Target, a bacterial response regulator receiver domain: MDMLQKPKILVVEDEIIVAVNLGQKLKKLGYELVGITSSGEEAIQKAEENHPDLVLMDINIEGNLDGIETAEVLRNRFHTPVIYLTAYADESTLDRARTFRVYRKTF

Starting nanobody, numbered sequentially along the chain: QVQLVESGGGSVQAGGSLRLSCAASGSNIRIDTMGWFRQAPGKEREGVAALNARKGTTYYADSVKGRFTVSLDNAKNTVYLQMNSLKPEDTALYYCAAYIRDLSSPNPNISTLYWGQGTQVTVSA

Predicted structure:
């Protein structure tokens, strides 16, 4: 990685405390935060505009697309890696996400 | 254009109460989630309380549980933070933040994060 370029991260999280805290931690770790969004539709728009190196995605977001559907678009259209965030996910949701990493959210 | 404006800050003695307000300007908007944050000099910004209007859930930092209450008045697009039993360590600049949708926009499912400018709360011993 070029020492003059920071990895670009997009955060997709509709729980505002989690989103803000995560953004602060990412900046302290030396990442460039290219956006914090709460919907899949906005995430796709931001990915097209900013070309993030990684998306941190809440599985359970509101809108026409859920987090898993959004991650599939990001992977297929932009080849962007996605890491899921969840406080809880049922077995069906975890099965749909099994090809991606999942981390539990902490406040 | 949507703006968040905080009010209700001020000075109070320990044990006192204040009520902060955060009004969202704009017509035909929906507040999806909102949160109150605070930052004391030399410290990182911390989340204090939040309300997820879509899920009907609340969050409180351990340091404020039982003393602070968050609420939302949808008719006024205004969020409140009731702060009781205030302590000197509650002294900080308080910010509101919210994910807000413009229901009249071409993309009414896009929720954007807005921040207020902050209101000072000072609690003296």
């Amino acid at each position: 990685m070029d020492m003059l370029q920071k990895p670009k991260i997009l955060v997709v999280e509709d729980e505002i405390i989690v989103a803000v805290n995560l953004g602060q931690k990412l900046k302290k770790l030396g990442y460039e935060l290219v956006g914090i969004t709460s919907s899949g539709e906005e995430a796709i728009q931001k990915a097209e505009e900013n070309h993030p190196d990684l998306v941190l995605m809440d599985i359970n977001i509101e809108g026409n697309l859920d987090g898993i559907e959004t991650a599939e678009v990001l992977r297929n259209r932009f080849h962007t890696p996605v890491i899921y965030l969840t406080a809880y996910a049922d077995e069906s949701t975890l099965d749909r996400a099994r090809t991606f990493r999942v981390y539990r959210k902490t406040f | 254009q949507v703006q968040l404006v905080e009010s209700g800050g001020g000075s109070v003695q320990a044990g006192g109460s204040l009520r902060l307000s955060c009004a969202a300007s704009g017509s035909n908007i929906r507040i999806d989630t909102m949160g109150w944050f605070r930052q004391a000099p030399g410290k990182e910004r911390e989340g204090v309380a939040a309300l997820n209007a879509r899920k009907g859930t609340t969050y409180y930092a351990d340091s404020v549980k039982g003393r602070f209450t968050v609420s939302l008045d949808n008719a006024k697009n205004t969020v409140y933070l009731q702060m009781n039993s205030l302590k000197p360590e509650d002294t900080a600049l308080y910010y509101c933040a919210a994910y807000i949708r413009d229901l009249s926009s071409p993309n009414p499912n896009i929720s954007t994060l807005y921040w207020g400018q902050g209101t000072q709360v000072t609690v003296s011993a």

The site combined acidic loops (target E13, D14, E15, E62), a hydrophobic helical patch (I16, I17, V20) and a stretch from T37 to E42. CDR2 mainly faced the acidic loops, CDR3 reached the T37 stretch, and framework residues lay against the helix. All structures and binding effects were computed rather than measured, and may be mistaken.

Each design was built from and compared with the best so far, called the reference. Edited residues are the binder's, and the partners named for them are the target's.

## Design 1

N52I and R54Y altered CDR2, where N52 hydrogen-bonded to E15 and R54 formed salt bridges with D14 and E62. I110V shortened a CDR3 residue resting on E42. For this variant, predicted binding deteriorated. No reliable pose emerged, but removing polar partners from acidic loops was a plausible cause.

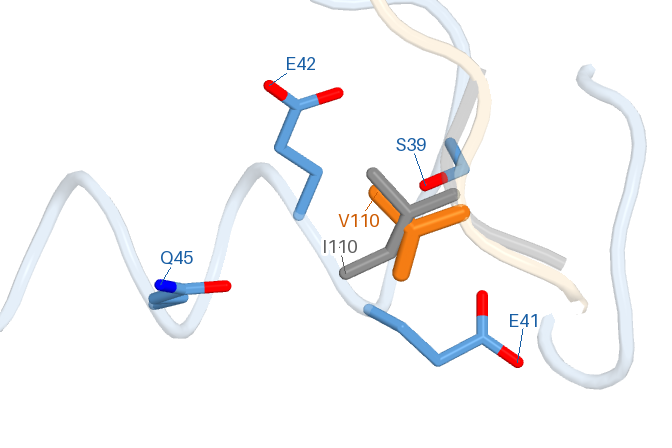
I110V near target S39, E41, E42 and Q45, with the old side chain gray, the new one orange and target residues blue. Throughout, dashed lines are the polar contacts of just the one model drawn; some don't hold up in repeat predictions, and the text doesn't count them.

## Design 2

G35Y in CDR1 accompanied N109H and L113W in CDR3. G35 grazed I16, N109 brushed S39, E41 and N64, and L113 lay against I16. Predicted affinity worsened sharply. The complex could not be modelled confidently, although large rings might have crowded I16.

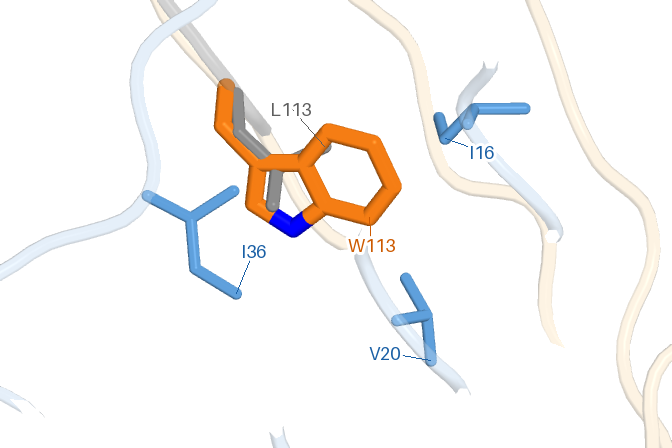
L113W, overlaid on the earlier pose, with target I16, V20 and I36.

## Design 3

N52L, Y59I and A97P replaced residues that respectively hydrogen-bonded to E15, rested on I17 and grazed I16. Against the reference, the variant ranked far lower for predicted binding. Its placement was uncertain; leucine could not have kept the hydrogen bond, and proline may have strained the base of CDR3.

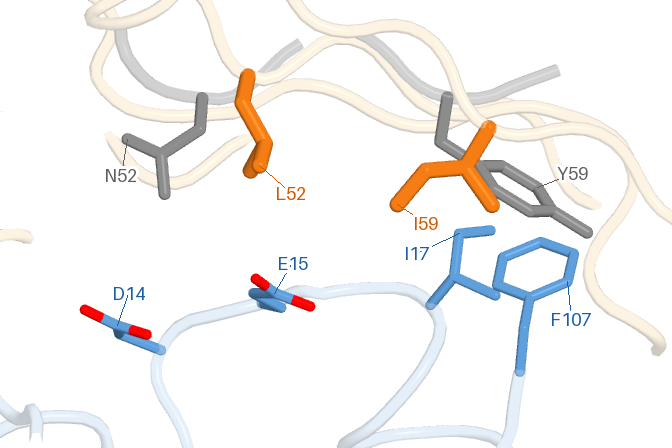
N52L and Y59I with target D14, E15, I17 and F107.

## Design 4

The edits were D32N, K55R and Y99F. In CDR1, D32 had no stable partner, while K55 in CDR2 paired with D14 and E15. Y99 in CDR3 hydrogen-bonded to the E13 backbone and lay against D14, I16, T37 and S38. The combination was predicted to be strongly beneficial and became the reference.

N32 hydrogen-bonded to E62. R55 added salt bridges to E13 and D58 and a hydrogen bond to the N60 backbone, despite approaching the positive K105. F99 gave up the hydrogen bond but extended its packing to I36. Binder N52 gained the D14 backbone, and binder R54 traded its E62 salt bridge for hydrogen bonds to N60. Arginine's broad charged group and the removal of an acid probably suited this negative surface, though no edit was isolated.

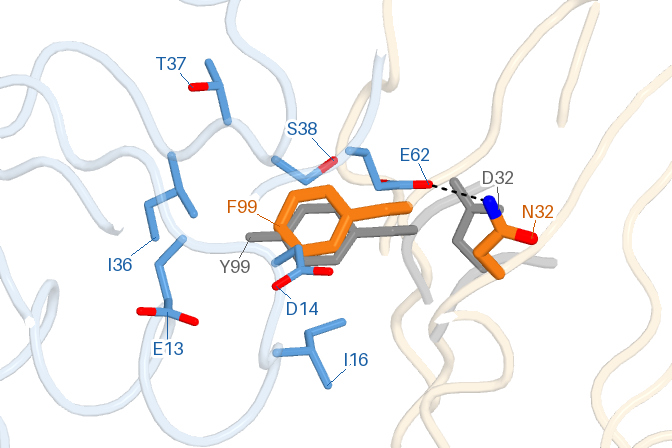
Y99F and D32N with target E13, D14, I16, I36, T37, S38 and E62.

## Design 5

A50Y and Y59S changed CDR2 residues touching I17, and S111F replaced a CDR3 serine hydrogen-bonded to S38 and E62. For this variant, modelled binding deteriorated. Y50 covered E15 and I17, and F111 met S39 and E62, but S59 left I17. Binder N52 and R54 lost bonds to D14, suggesting that the new rings displaced CDR2.

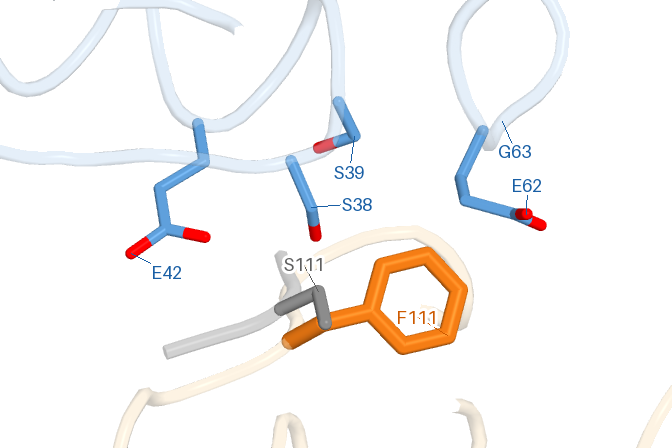
S111F with target S38, S39, E42, E62 and G63.

## Design 6

N32T, R55T and S111R replaced two hydrogen-bonding partners of E62 and the arginine in the acidic cluster. Computed affinity worsened greatly. Neither threonine held a stable contact, and binder R54 lost its D14 salt bridge. R111 paired with E62, which apparently could not compensate for the vacated cluster.

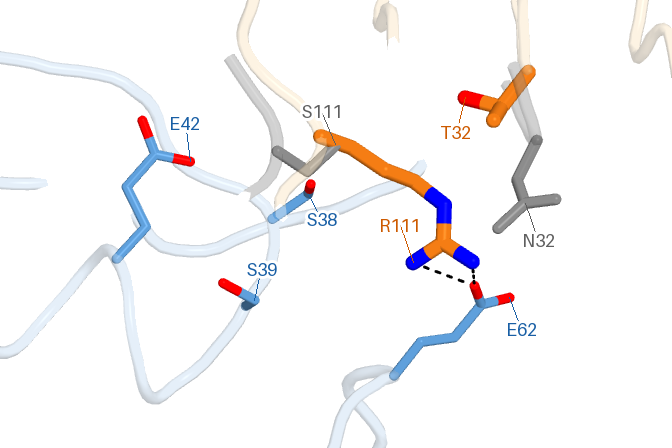
S111R and N32T with target S38, S39, E42 and E62.

## Design 7

N52K replaced a hydrogen-bonding partner of D14, R55Q neutralized the residue in the acidic cluster, and R101K changed a CDR3 residue skimming E62. The variant ranked below the reference for predicted binding. K52 formed salt bridges with D14 and E15, but Q55 and K101 found no lasting partner, and binder R54 lost bonds to D14 and N60. A charge at 52 seemed a poor substitute for R55.

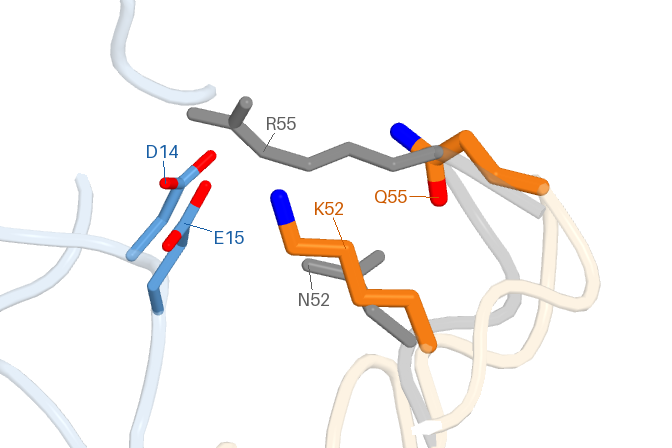
R55Q and N52K with target D14 and E15, the old binder overlaid on the new pose.

## Design 8

G35D added a side chain beside I16, N52V removed the amide bound to D14, and R55D reversed the charge facing the acidic cluster. These edits were likely detrimental to modelled binding. D35 touched I16 and hydrogen-bonded to the I17 backbone, but V52 and D55 disengaged, the latter presumably repelled by the target's acids.

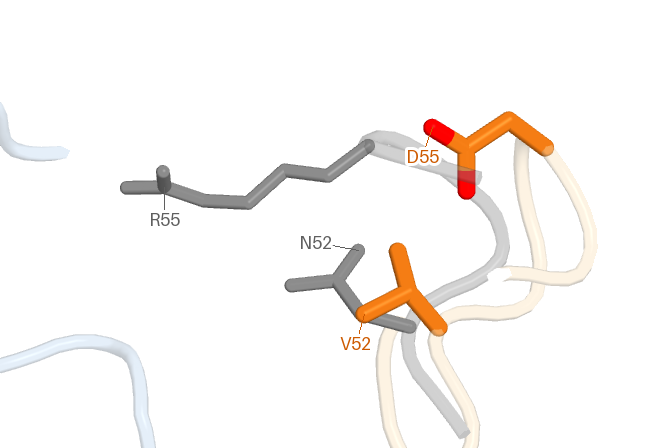
R55D and N52V, the old binder overlaid on the new pose, with no target residue close enough to draw.

## Design 9

R54Y replaced an arginine bonded to D14 and N60, Y59H changed a ring on I17, and A98V enlarged a CDR3 residue grazing I16. For this variant, predicted binding deteriorated markedly. Y54 merely rested on E62, H59 shifted to F107, and V98 gained nothing. Binder R55 also lost E13, suggesting that the arginines supported each other's placement.

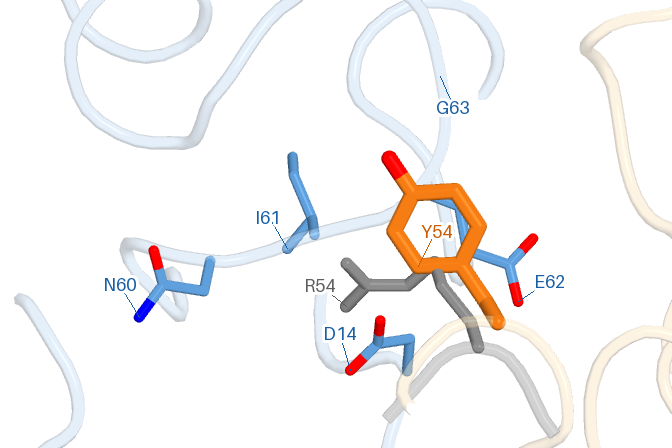
R54Y with target D14, N60, I61, E62 and G63.

## Design 10

G35W, R55Y and N109M altered the glycine beside I16, the arginine in the acidic cluster and an asparagine contacting S39 and E41. Expected affinity fell steeply. Without a dependable pose, lost salt bridges and crowding by tryptophan remained conjectures.

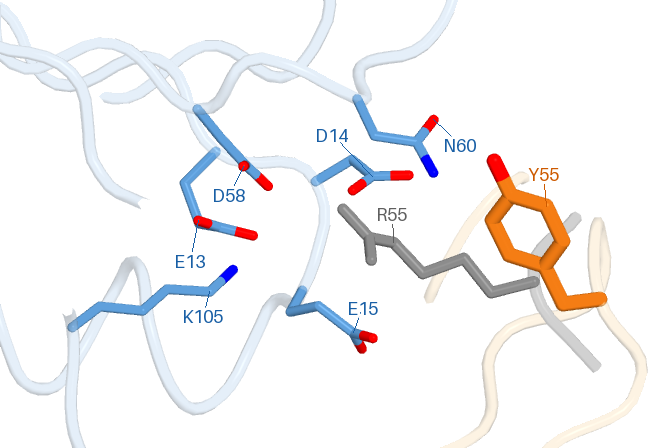
R55Y, overlaid on the earlier pose, with target E13, D14, E15, D58, N60 and K105.

## Design 11

R54K changed the arginine bridging D14 and N60, S111I removed the hydroxyl bound to S38 and E62, and L113V shortened a residue on I16 and I36. Compared with the reference, the variant ranked lower for predicted binding. I111 lay against S39 and E62, but V113 lost I16 and K54 held no stable contact. Position 54 apparently needed arginine's reach and hydrogen bonding as well as its charge.

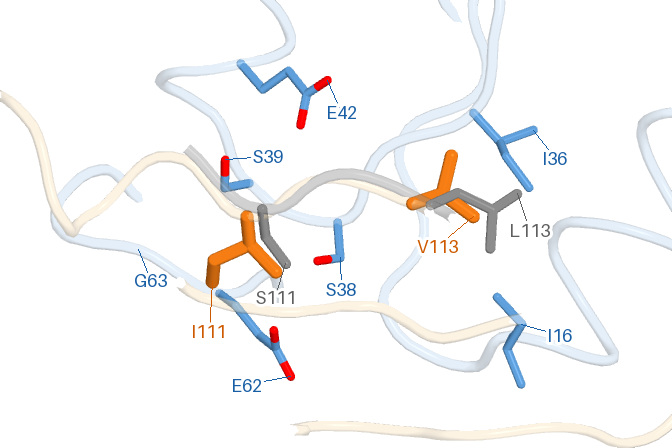
S111I and L113V with target I16, I36, S38, S39, E42, E62 and G63.

## Design 12

N52R, N109S and L113M replaced residues contacting D14, S39 and E41, and I16 and I36, respectively. The set was predicted to be highly detrimental. R52 paired with E15 and M113 additionally reached V20, but S109 disengaged and binder R54 lost bonds to D14 and N60. Another long cation may have disrupted the CDR2 network.

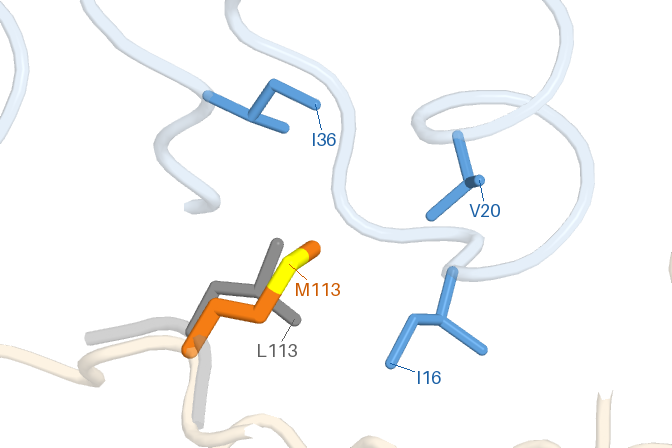
L113M with target I16, V20 and I36.

## Design 13

R54H, A98M and I110Q changed the arginine at D14 and N60, the alanine near I16 and the isoleucine on E41 and E42. For this variant, computed binding weakened. Q110 hydrogen-bonded to Q45 but left E41, and M98 remained marginal. H54, shorter and mostly neutral, found no lasting partner, which probably mattered most.

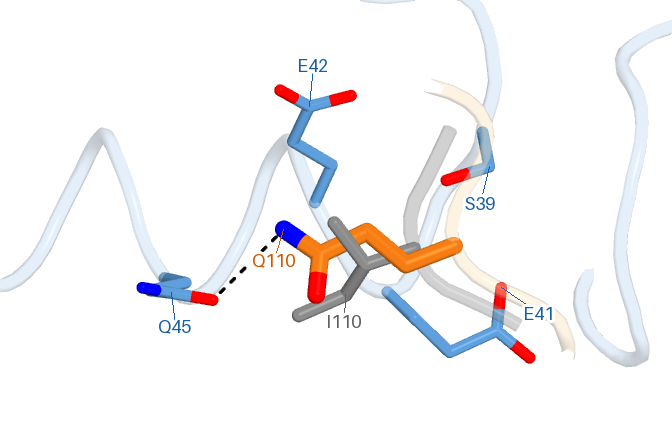
I110Q with target S39, E41, E42 and Q45.

## Design 14

N32T and S111I replaced hydrogen-bonding partners of E62, and A50D changed an alanine touching I17. Predicted affinity improved, and the variant became the reference.

T32 and I111 both lay against E62, with I111 also on S39. D50 touched I16 and I17 and hydrogen-bonded to the I17 backbone, plausibly capping the start of the helix. Binder R54 and R101 gained salt bridges to E62, although R55 lost E13. N32T and S111I had each appeared in lower-ranked designs lacking a CDR2 arginine, so their effect may have depended on context, and A50D could not be credited alone.

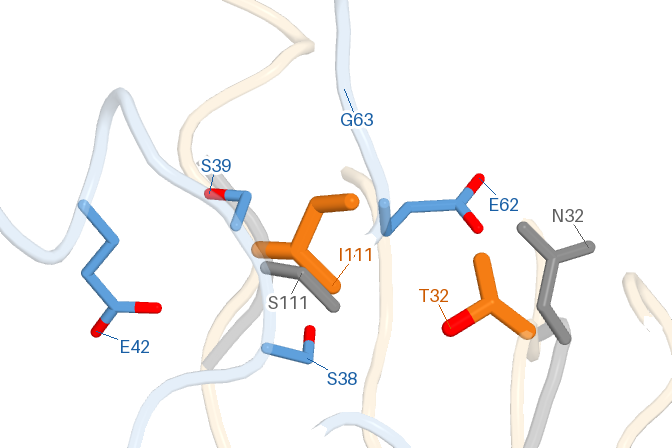
S111I and N32T with target S38, S39, E42, E62 and G63.

## Design 15

T32N restored asparagine beside E62, P106S changed a CDR3 proline with no stable contact, and I110Y enlarged the residue on E41 and E42. The variant ranked far below the reference for predicted binding. Y110 reached Q45, but N32 only skimmed E62 and S106 stayed unengaged. Binder D50 and N52 lost hydrogen bonds to I17 and D14, perhaps because a bulkier, looser CDR3 shifted the interface.

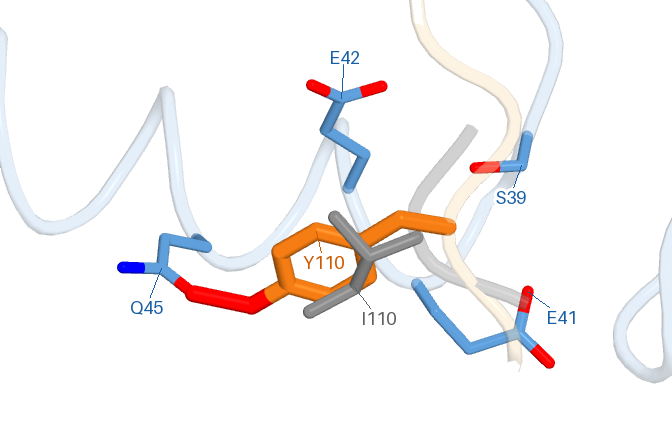
I110Y with target S39, E41, E42 and Q45.

## Design 16

P108S replaced another proline without a stable partner, I110Y enlarged the residue on E41 and E42, and I111S removed packing on S39 and E62. These edits were expected to be very detrimental. Y110 hydrogen-bonded to Q45 and S111 to E62, but binder R54 and R101 lost their E62 salt bridges, and binder N109 its bond to S39. Tyrosine's bulk, proline loss or reduced packing could each have unsettled CDR3.

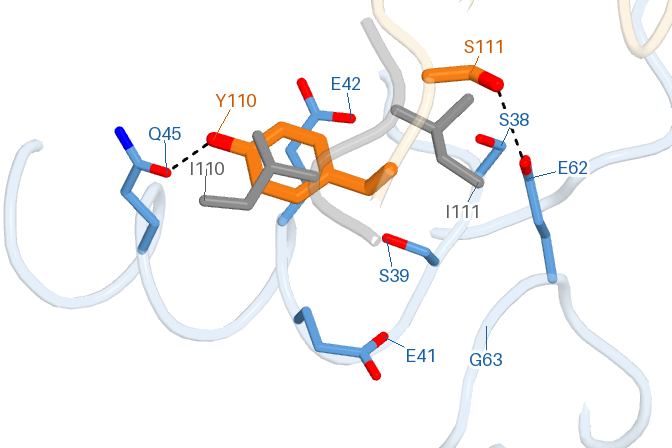
I110Y and I111S with target S38, S39, E41, E42, Q45, E62 and G63.

## Overall best design

Design 14 ranked highest: QVQLVESGGGSVQAGGSLRLSCAASGSNIRITTMGWFRQAPGKEREGVADLNARRGTTYYADSVKGRFTVSLDNAKNTVYLQMNSLKPEDTALYYCAAFIRDLSSPNPNIITLYWGQGTQVTVSA

It carried D32T, A50D, K55R, Y99F and S111I. Its interface was modelled with confidence, and its predicted binding was far better than that of the starting nanobody.

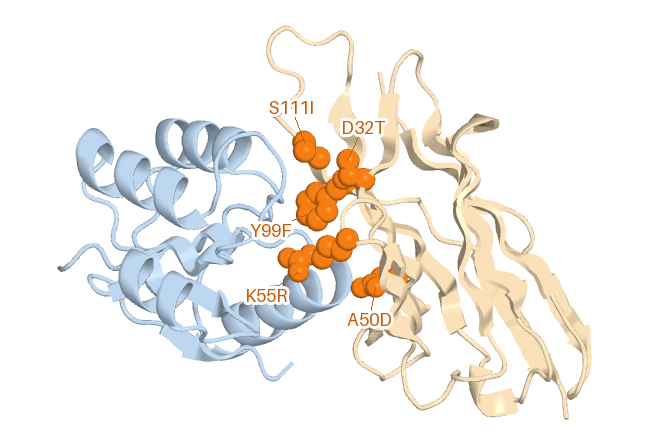
The final complex, with the target pale blue, the binder pale orange and side chains differing from the start as orange spheres.

The predictions favored arginines at binder positions 54 and 55, engaging target D14, E15, D58, N60 and E62, with a compact asparagine at 52 bonded to D14. The best design surrounded target E62 with T32, R101 and I111 and offered D50 to the target's I17 backbone. Binder F37, Y59, F99, L113 and W115 supplied hydrophobic cover for target I16, I17, V20 and I36, while binder N109 and I110 held target S39, E41 and E42.

Although edits were never tested singly, the predictions argued against replacing either CDR2 arginine, even R54 with lysine, and against hydrophobic or long basic residues at 52. They also disfavored designs with large rings at 35 or 110, or without a CDR3 proline. New peripheral contacts did not offset disruption around target D14.